# An antibody interface with an EthD domain

A loop glutamate stood out on the target, an EthD domain-containing protein from Hyphomicrobiales, because the starting antibody Fv ringed it with hydrogen bonds from CDR-H2. Nearby, CDR-H3 and the light chain met a strand and the helical surface beside it. Nothing was assayed, and all structures and effects on binding were predicted by a model.

Target sequence: MKAQYAKRIGFLTKREDMTKEHFVQHWRTVHAQLCKKIPGLKRYAINFIDRDVYPNAGYDGFSELWFESKEAHDASFSSPEGKTLLADLPNFTSTICGVIAYEERFIWPADDGLGSEARLDTGH

Starting design: VH: EVQLVESGGGLVQPGGSLRLSCAASGFTFSSHLMNWVRQAPGKGLEWVSWISGRGSRIYYADSVKGRFTISRDNAKNSLSLQMNSLRDEDTAVYYCARQWGRGALDYMDVWGQGTTVTVSS VL: DIQMTQSPSSVSASVGDRVTITCRASQGIDIFLAWYQQKPGKAPKFLIYAADKLQSGVPSRFSGSGSGTDFTLTISSLQPEDFATYYCLQKYGLSRTFGGGTKVEIK

Modelled complex:
């Protein structure tokens, strides 16, 4: 099997002493901004799980980080920027775990600037 | 000042049950995730279970899942481990341990001295 | 589940020696690794968290390093009170896994 990208999927649980709203706000406005700075990151998305709808999901969200290889992922997370990113985790998460996945794309829209030209949430 | 004291250990036959307790003092018990960790004679440490500060999240090692139940009573500053369907391999010293904070990088910082469970005919 | 392979299982060393203990995780665990010391008949004592950060009160001769899958604990100049068994612990996700332990014996 040959994968084009190594994709890190990071599963997160919220700290017990935070509201859902504060968890989302910290992830979006602090953690994600740190994540955008790590070297070698090609694509990045975060996903919020509505635990009111899915109370047994076990996680409050997951991140998706694309690197060109597992080696690029490892170098990124051992970099100064990667260490800064990991150090922020206790500020809003009680647990984290991740996997490296190799996605197979069946229906994939062309990336013709939709992410860069789309209206983004700027609620800093 | 911060202290954890385990009790309830003893001798039990295979298939039997025991309930362990851990009395906590010197800190705000309900603010801390708590763990049970065991150590068989002459062996290494094995994590057993954790329970979050409010008791809303619980997790078990596969070796005890379905047989052991962790619980806490925050009004009494007490952690418990109900052990059912005991097996010879459950023979160990059982420690309770406090996680110092709520975050993903916060580890077990304070341990009790342990209580001994012996499962034998 | 994440397996932690700790080596060596034991080491004999003299006072003043540099001792290095390793742990290898069966998958990447970023920096979610701690080190514990246990003396005979006692509960474990917390030494290092986040792979390389010393707990308050731990002598500076102890250090940790590593990330991902490979981690080390180093005692730069072994002292008589360092005779103990050392365990790594991973805390990646919901489970916890200790390494098998390394017994350090003073010659």
């Amino acid at each position: 099997m040959k994968a084009q990208y190594a994709k890190r999927i990071g599963f997160l649980t919220k700290r017990e002493d935070m509201t859902k709203e504060h968890f989302v706000q910290h992830w979006r406005t602090v953690h994600a901004q740190l994540c955008k700075k790590i070297p070698g990151l090609k694509r990045y998305a975060i996903n919020f799980i509505d635990r009111d709808v899915y109370p047994n999901a076990g996680y409050d969200g997951f991140s998706e980080l694309w690197f060109e290889s597992k080696e690029a992922h490892d170098a990124s997370f051992s970099s100064p920027e990667g260490k800064t990113l990991l150090a922020d985790l206790p500020n809003f998460t009680s647990t984290i775990c991740g996997v490296i996945a190799y996605e197979e794309r069946f229906i994939w829209p062309a990336d013709d600037g939709l992410g860069s030209e789309a209206r983004l949430d700027t609620g800093h | 000042e911060v202290q954890l004291v385990e009790s309830g250990g003893g001798l039990v036959q295979p298939g039997g049950s025991l309930r362990l307790s851990c009395a906590a003092s010197g800190f705000t018990f309900s603010s801390h995730l708590m763990n049970w960790v065991r150590q068989a004679p002459g062996k290494g440490l094995e994590w057993v279970s954790w329970i979050s500060g409010r008791g809303s999240r619980i997790y078990y090692a596969d070796s005890v899942k379905g047989r052991f139940t962790i619980s806490r009573d925050n009004a009494k500053n007490s952690l418990s481990l109900q052990m059912n369907s005991l097996r010879d391999e459950d023979t160990a010293v059982y420690y309770c341990a406090r996680q110092w904070g709520r975050g993903a990088l916060d580890y077990m910082d304070v341990w009790g001295q342990g209580t001994t469970v012996t499962v034998s005919s | 589940d994440i397996q932690m392979t700790q080596s060596p299982s034991s080491v004999s060393a003299s006072v003043g020696d540099r001792v290095t203990i390793t742990c290898r995780a069966s998958q990447g665990i970023d920096i979610f690794l701690a080190w514990y010391q246990q003396k005979p008949g006692k509960a474990p004592k917390f030494l290092i968290y986040a792979a390389d950060k010393l707990q308050s009160g731990v002598p500076s001769r102890f250090s940790g390093s590593g990330s991902g899958t490979d981690f080390t604990l180093t005692i730069s100049s072994l002292q008589p009170e360092d005779f103990a068994t050392y365990y790594c612990l991973q805390k990646y996700g919901l489970s916890r896994t200790f390494g098998g332990g390394t017994k350090v014996e003073i010659k």

Binder residues carry the prefix H: or L: for the heavy or light chain, while target residues, such as that glutamate, E16, carry none. Numbering runs sequentially along each chain. Each step was made on the best design so far, called the baseline, and compared with it.

## The glutamate loop and the strand face

With H:G103→M introduced, the predicted affinity for the target fell sharply. This CDR-H3 glycine had only grazed P90, T93 and S94, and the variant could not be placed reliably on the target. Methionine may have lacked room there, or the loop may have needed a backbone shape that glycine adopts more easily. The replacement was discarded.

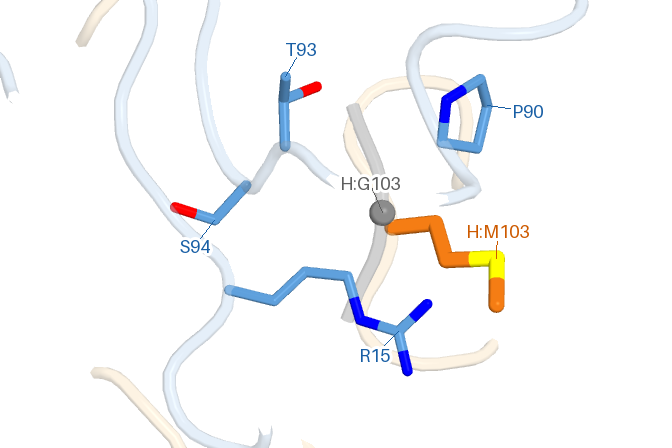
H:G103→M is shown with the old residue in gray, the new side chain in orange and target residues R15, P90, T93 and S94 in blue. Only one of the repeated predictions is pictured each time, with dashes for its possible hydrogen bonds; the discussion ignores those that don't recur across predictions.

Per the model, binding after H:R54→Y/L:D30→F moved far below the baseline. In CDR-H2, H:R54 had rested against E16 and shared hydrogen bonds with it. In CDR-L1, L:D30 had formed a salt bridge with R8 and touched L86. Both charged residues became aromatic, and no dependable bound arrangement emerged. This step alone could not apportion the loss, and neither replacement was kept.

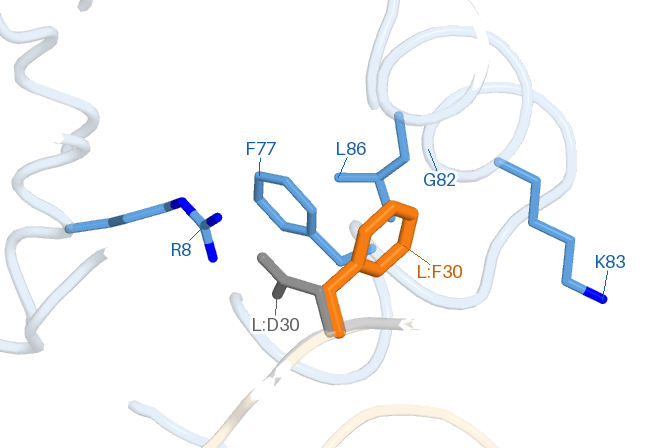
L:D30→F is shown near target R8, F77 and L86, with the variant laid onto the earlier design's pose.

For H:A104→G/L:Y92→R, the predicted outcome was a large loss of affinity. H:A104 in CDR-H3 had made a main-chain hydrogen bond with T93 and leaned on T95. L:Y92 in CDR-L3 had covered C97 and G98 while hydrogen-bonding to R8 and the G98 backbone. The variant's position was uncertain, but glycine could have loosened the heavy-chain loop, and arginine would have brought a like charge toward R8. The pair was dropped.

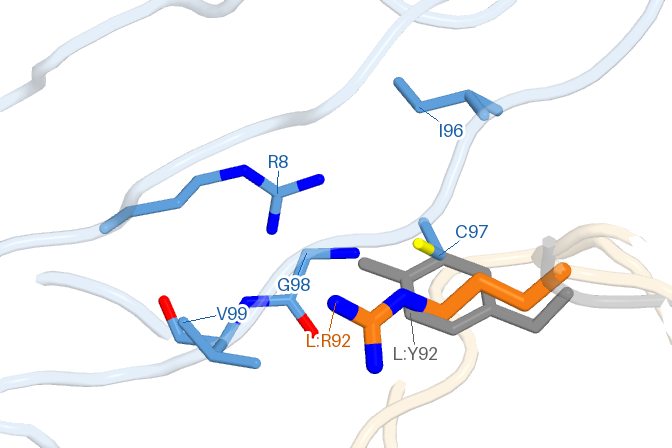
L:Y92→R is overlaid on the earlier design's pose beside target R8, I96, C97 and G98.

When binding was computed for H:S56→G, the result was approximate parity with the baseline. The serine's hydrogen bond to E16 disappeared, leaving only a faint contact. That bond therefore seemed dispensable, perhaps because neighboring CDR-H2 residues also held the glutamate. The baseline retained its serine.

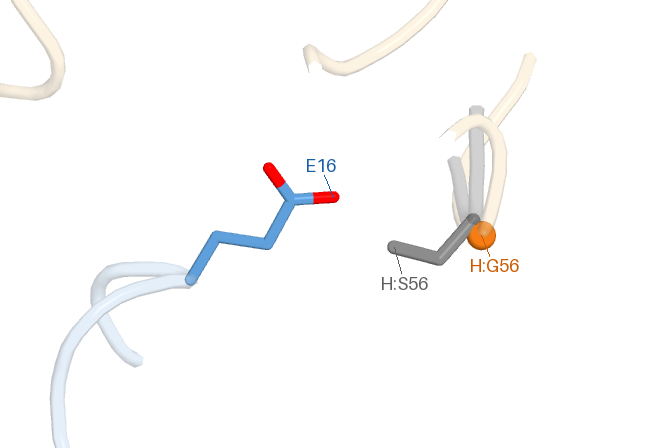
H:S56→G is shown next to target E16.

The modelled grip of the H:G55→R/H:G103→Q variant loosened greatly. Both glycines had made only marginal contact, H:G55 with E16 and H:G103 with P90, T93 and S94, yet the variant had no convincing binding mode and was set aside. The loss echoed the methionine result at H:G103, although the arginine in CDR-H2 may also have contributed.

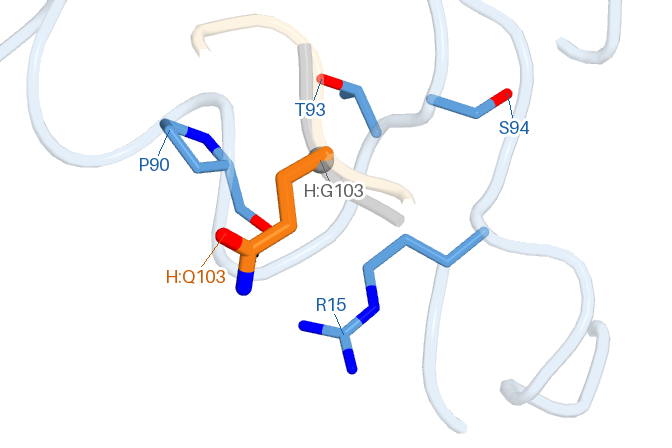
H:G103→Q is shown among target R15, P90, T93 and S94.

## The light-chain contacts and neighboring CDR-H3

With L:F32→Y/L:Y92→F introduced, predicted affinity dropped steeply. One ring gained a hydroxyl and the other lost one. L:F32 in CDR-L1 had lain against the nonpolar L89 and I96, where a hydroxyl might be costly to bury. Phenylalanine in place of L:Y92 lacked the group that probably supplied its hydrogen bonds to R8 and the G98 backbone. No trustworthy complex was available to distinguish these explanations, and the starting design remained the baseline.

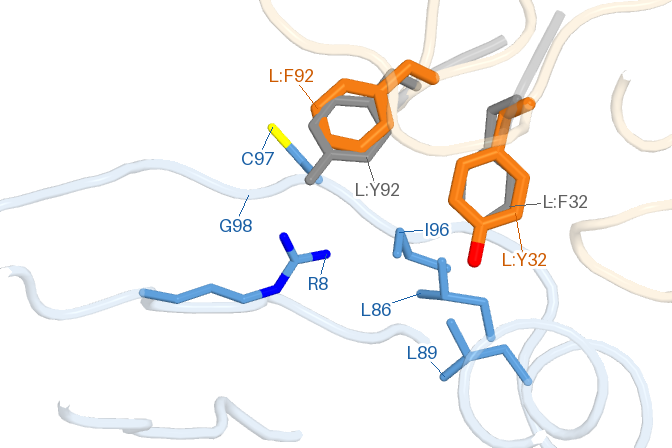
L:F32→Y/L:Y92→F is shown with target R8, L89, I96, C97 and G98.

According to the model, binding after L:L94→K moved upward. The CDR-L3 leucine had scarcely reached Y59 and T95, whereas lysine settled against Y59. Its long, flexible side chain plausibly suited that aromatic neighbor while leaving the charge exposed to water. Elsewhere, H:R57 in CDR-H2 gained hydrogen bonds to S94 and the K14 backbone, though it also approached the positive charge of K14. This variant became the baseline.

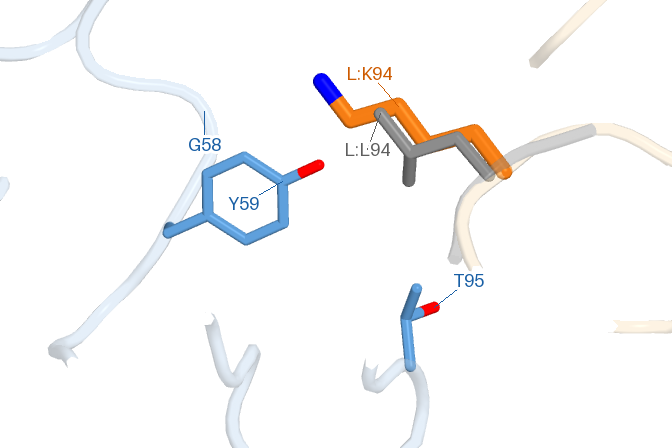
L:L94→K is shown beside target G58, Y59 and T95.

The predicted outcome of H:A104→V/L:Q55→Y was a gain of affinity. Valine preserved alanine's main-chain hydrogen bond with T93 and added packing against L89, P90, S94, T95 and I96, while L:I31 lost its contact with L86. The CDR-L2 residue made no persistent contact as either glutamine or tyrosine. Better filling of the surface by valine was thus the likelier explanation, although neither replacement was tested alone. Both were carried forward.

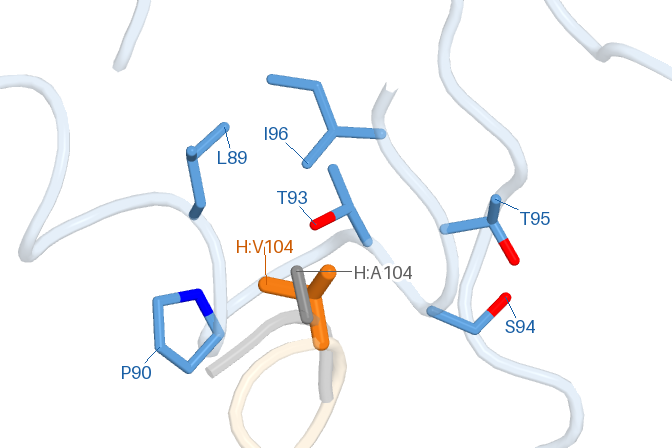
H:A104→V is shown with target L89, P90 and T93 through I96.

Binding computed for H:G103→F/L:G93→D showed a heavy loss relative to the baseline. H:G103 had skimmed R15, P90, T93 and S94, and L:G93 in CDR-L3 had paired its backbone with that of I96. The variant found no well-defined position and was rejected. Phenylalanine may have crowded the site, as suspected for methionine and glutamine, while aspartate may have disturbed the backbone pairing.

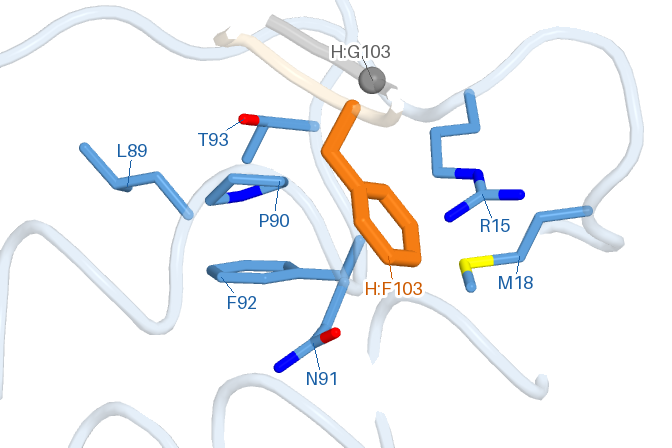
H:G103→F is superimposed on the earlier design's pose near target R15, M18 and L89 through T93.

## Along the CDR-H3 loop

The predicted grip of the H:D106→S variant tightened. Neither aspartate nor serine touched the target consistently, although L:I31 regained its contact with L86. Local contacts did not explain the gain, which may have been an indirect effect of removing a charge from the loop. The serine entered the baseline.

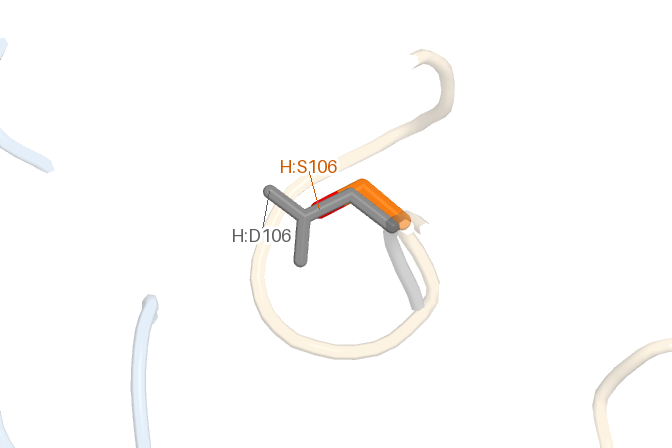
H:D106→S is shown with no target residue close enough to be drawn.

Once H:R102→Q was introduced, expected affinity fell a long way. In the baseline, this arginine lay against P90 and hydrogen-bonded to N91, despite the like charge of R15 nearby. Glutamine would have removed that repulsion, but it gave no reliable complex, suggesting that arginine's reach or bonding geometry mattered more. Arginine was retained.

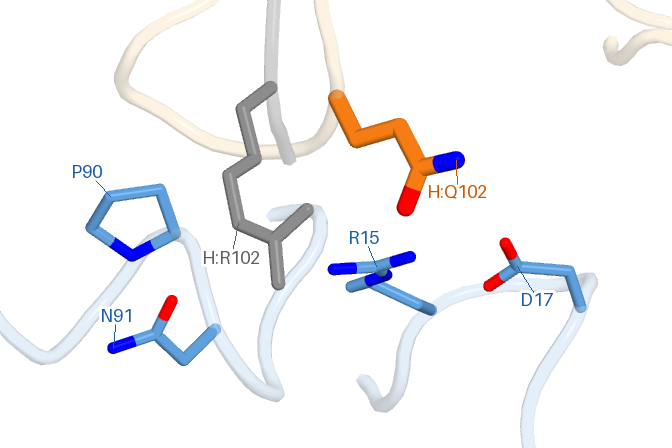
H:R102→Q is laid onto the earlier design's pose beside target R15, D17, P90 and N91.

In the model, binding after H:R102→Q/L:K94→S moved sharply downward. Besides giving up the arginine at P90 and N91, this step removed a lysine that by then lay along G58 and Y59 and hydrogen-bonded to the G58 backbone. The bound geometry was unresolved. Because glutamine alone had already caused a large loss, the serine's effect could not be judged, and the baseline stood.

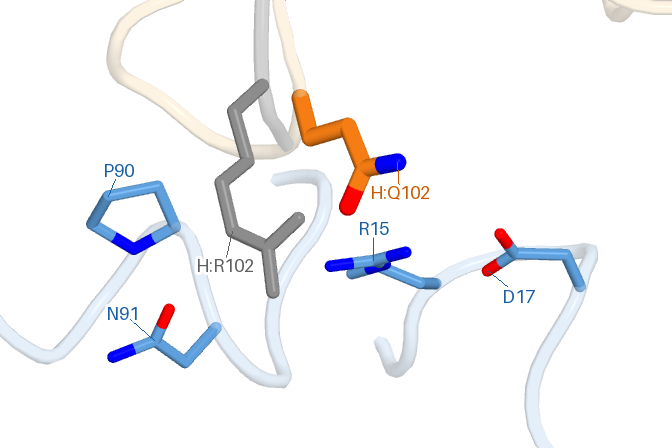
H:R102→Q from the paired variant is overlaid on the earlier design's pose with target R15, D17, P90 and N91.

## The contacts at E16 and R8

For H:R54→Y alone, the prediction was a large loss of affinity. Arginine had packed against E16 and bonded to its backbone, and with tyrosine the binder could not be positioned with confidence. A rigid ring probably could not reproduce that arrangement. The replacement was discarded, and its effect was sufficient to account for the earlier loss with H:R54→Y/L:D30→F.

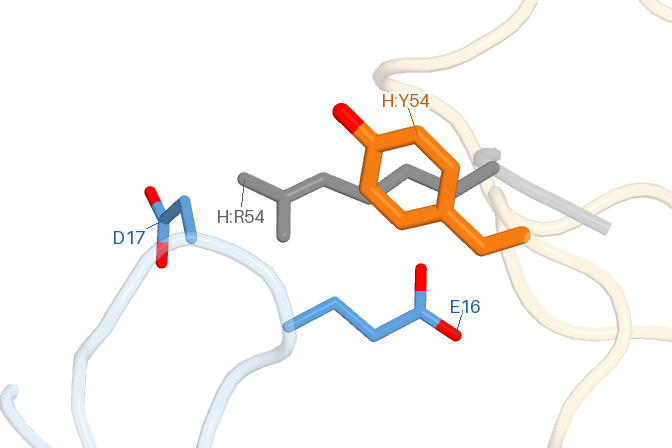
H:R54→Y is placed on the earlier design's pose next to target E16 and D17.

Computed binding for L:D30→Y came out roughly level with the baseline. Tyrosine exchanged the R8 salt bridge for hydrogen bonds to R8 and the target histidine H73, and it lay against both of them as well as F77 and L86. Meanwhile, packing was lost between L:F32 and L89, L:Y92 and G98, and L:K94 and G58. These changes apparently offset one another, and aspartate stayed.

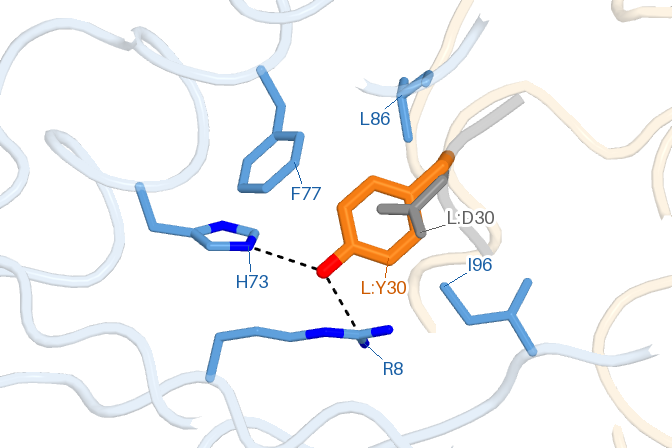
L:D30→Y is shown with target R8, H73, F77, L86 and I96.

## The interface as a whole

The best design carried H:A104→V/H:D106→S/L:Q55→Y/L:L94→K. It was predicted to bind far better than the starting design, and its interface was modelled with confidence.

Final design: VH: EVQLVESGGGLVQPGGSLRLSCAASGFTFSSHLMNWVRQAPGKGLEWVSWISGRGSRIYYADSVKGRFTISRDNAKNSLSLQMNSLRDEDTAVYYCARQWGRGVLSYMDVWGQGTTVTVSS VL: DIQMTQSPSSVSASVGDRVTITCRASQGIDIFLAWYQQKPGKAPKFLIYAADKLYSGVPSRFSGSGSGTDFTLTISSLQPEDFATYYCLQKYGKSRTFGGGTKVEIK

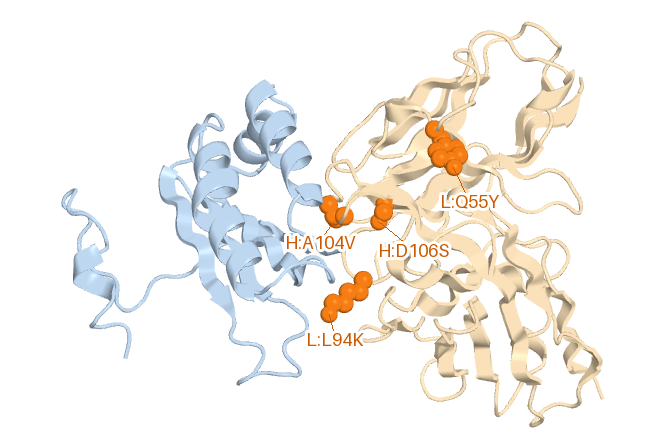
The whole final complex is shown with the target in pale blue, the binder in pale orange and the side chains that differ from the start as orange spheres.

The predictions favored a polar cradle around E16, formed by H:S52, H:G53 and H:R54, with H:R57 alongside and the hydrogen bond from H:S56 optional. On the strand, the favored design made backbone hydrogen bonds from H:V104 to T93 and from L:G93 to I96. Around these lay nonpolar packing from the compact, branched H:V104, from H:L105 and L:I31, and from the rings of L:F32 and L:Y92. Long basic side chains were preferred at H:R102, against P90 and N91, and at L:K94, against Y59. A small neutral residue was preferred to aspartate at H:106, while either aspartate or tyrosine served at L:30, opposite R8.

The predictions argued most directly against enlarging H:G103, placing tyrosine at H:54 or shortening H:R102 to glutamine. They also counselled caution with H:G55, L:F32, L:Y92 and L:G93, and with glycine at H:104, although those changes were examined only in pairs.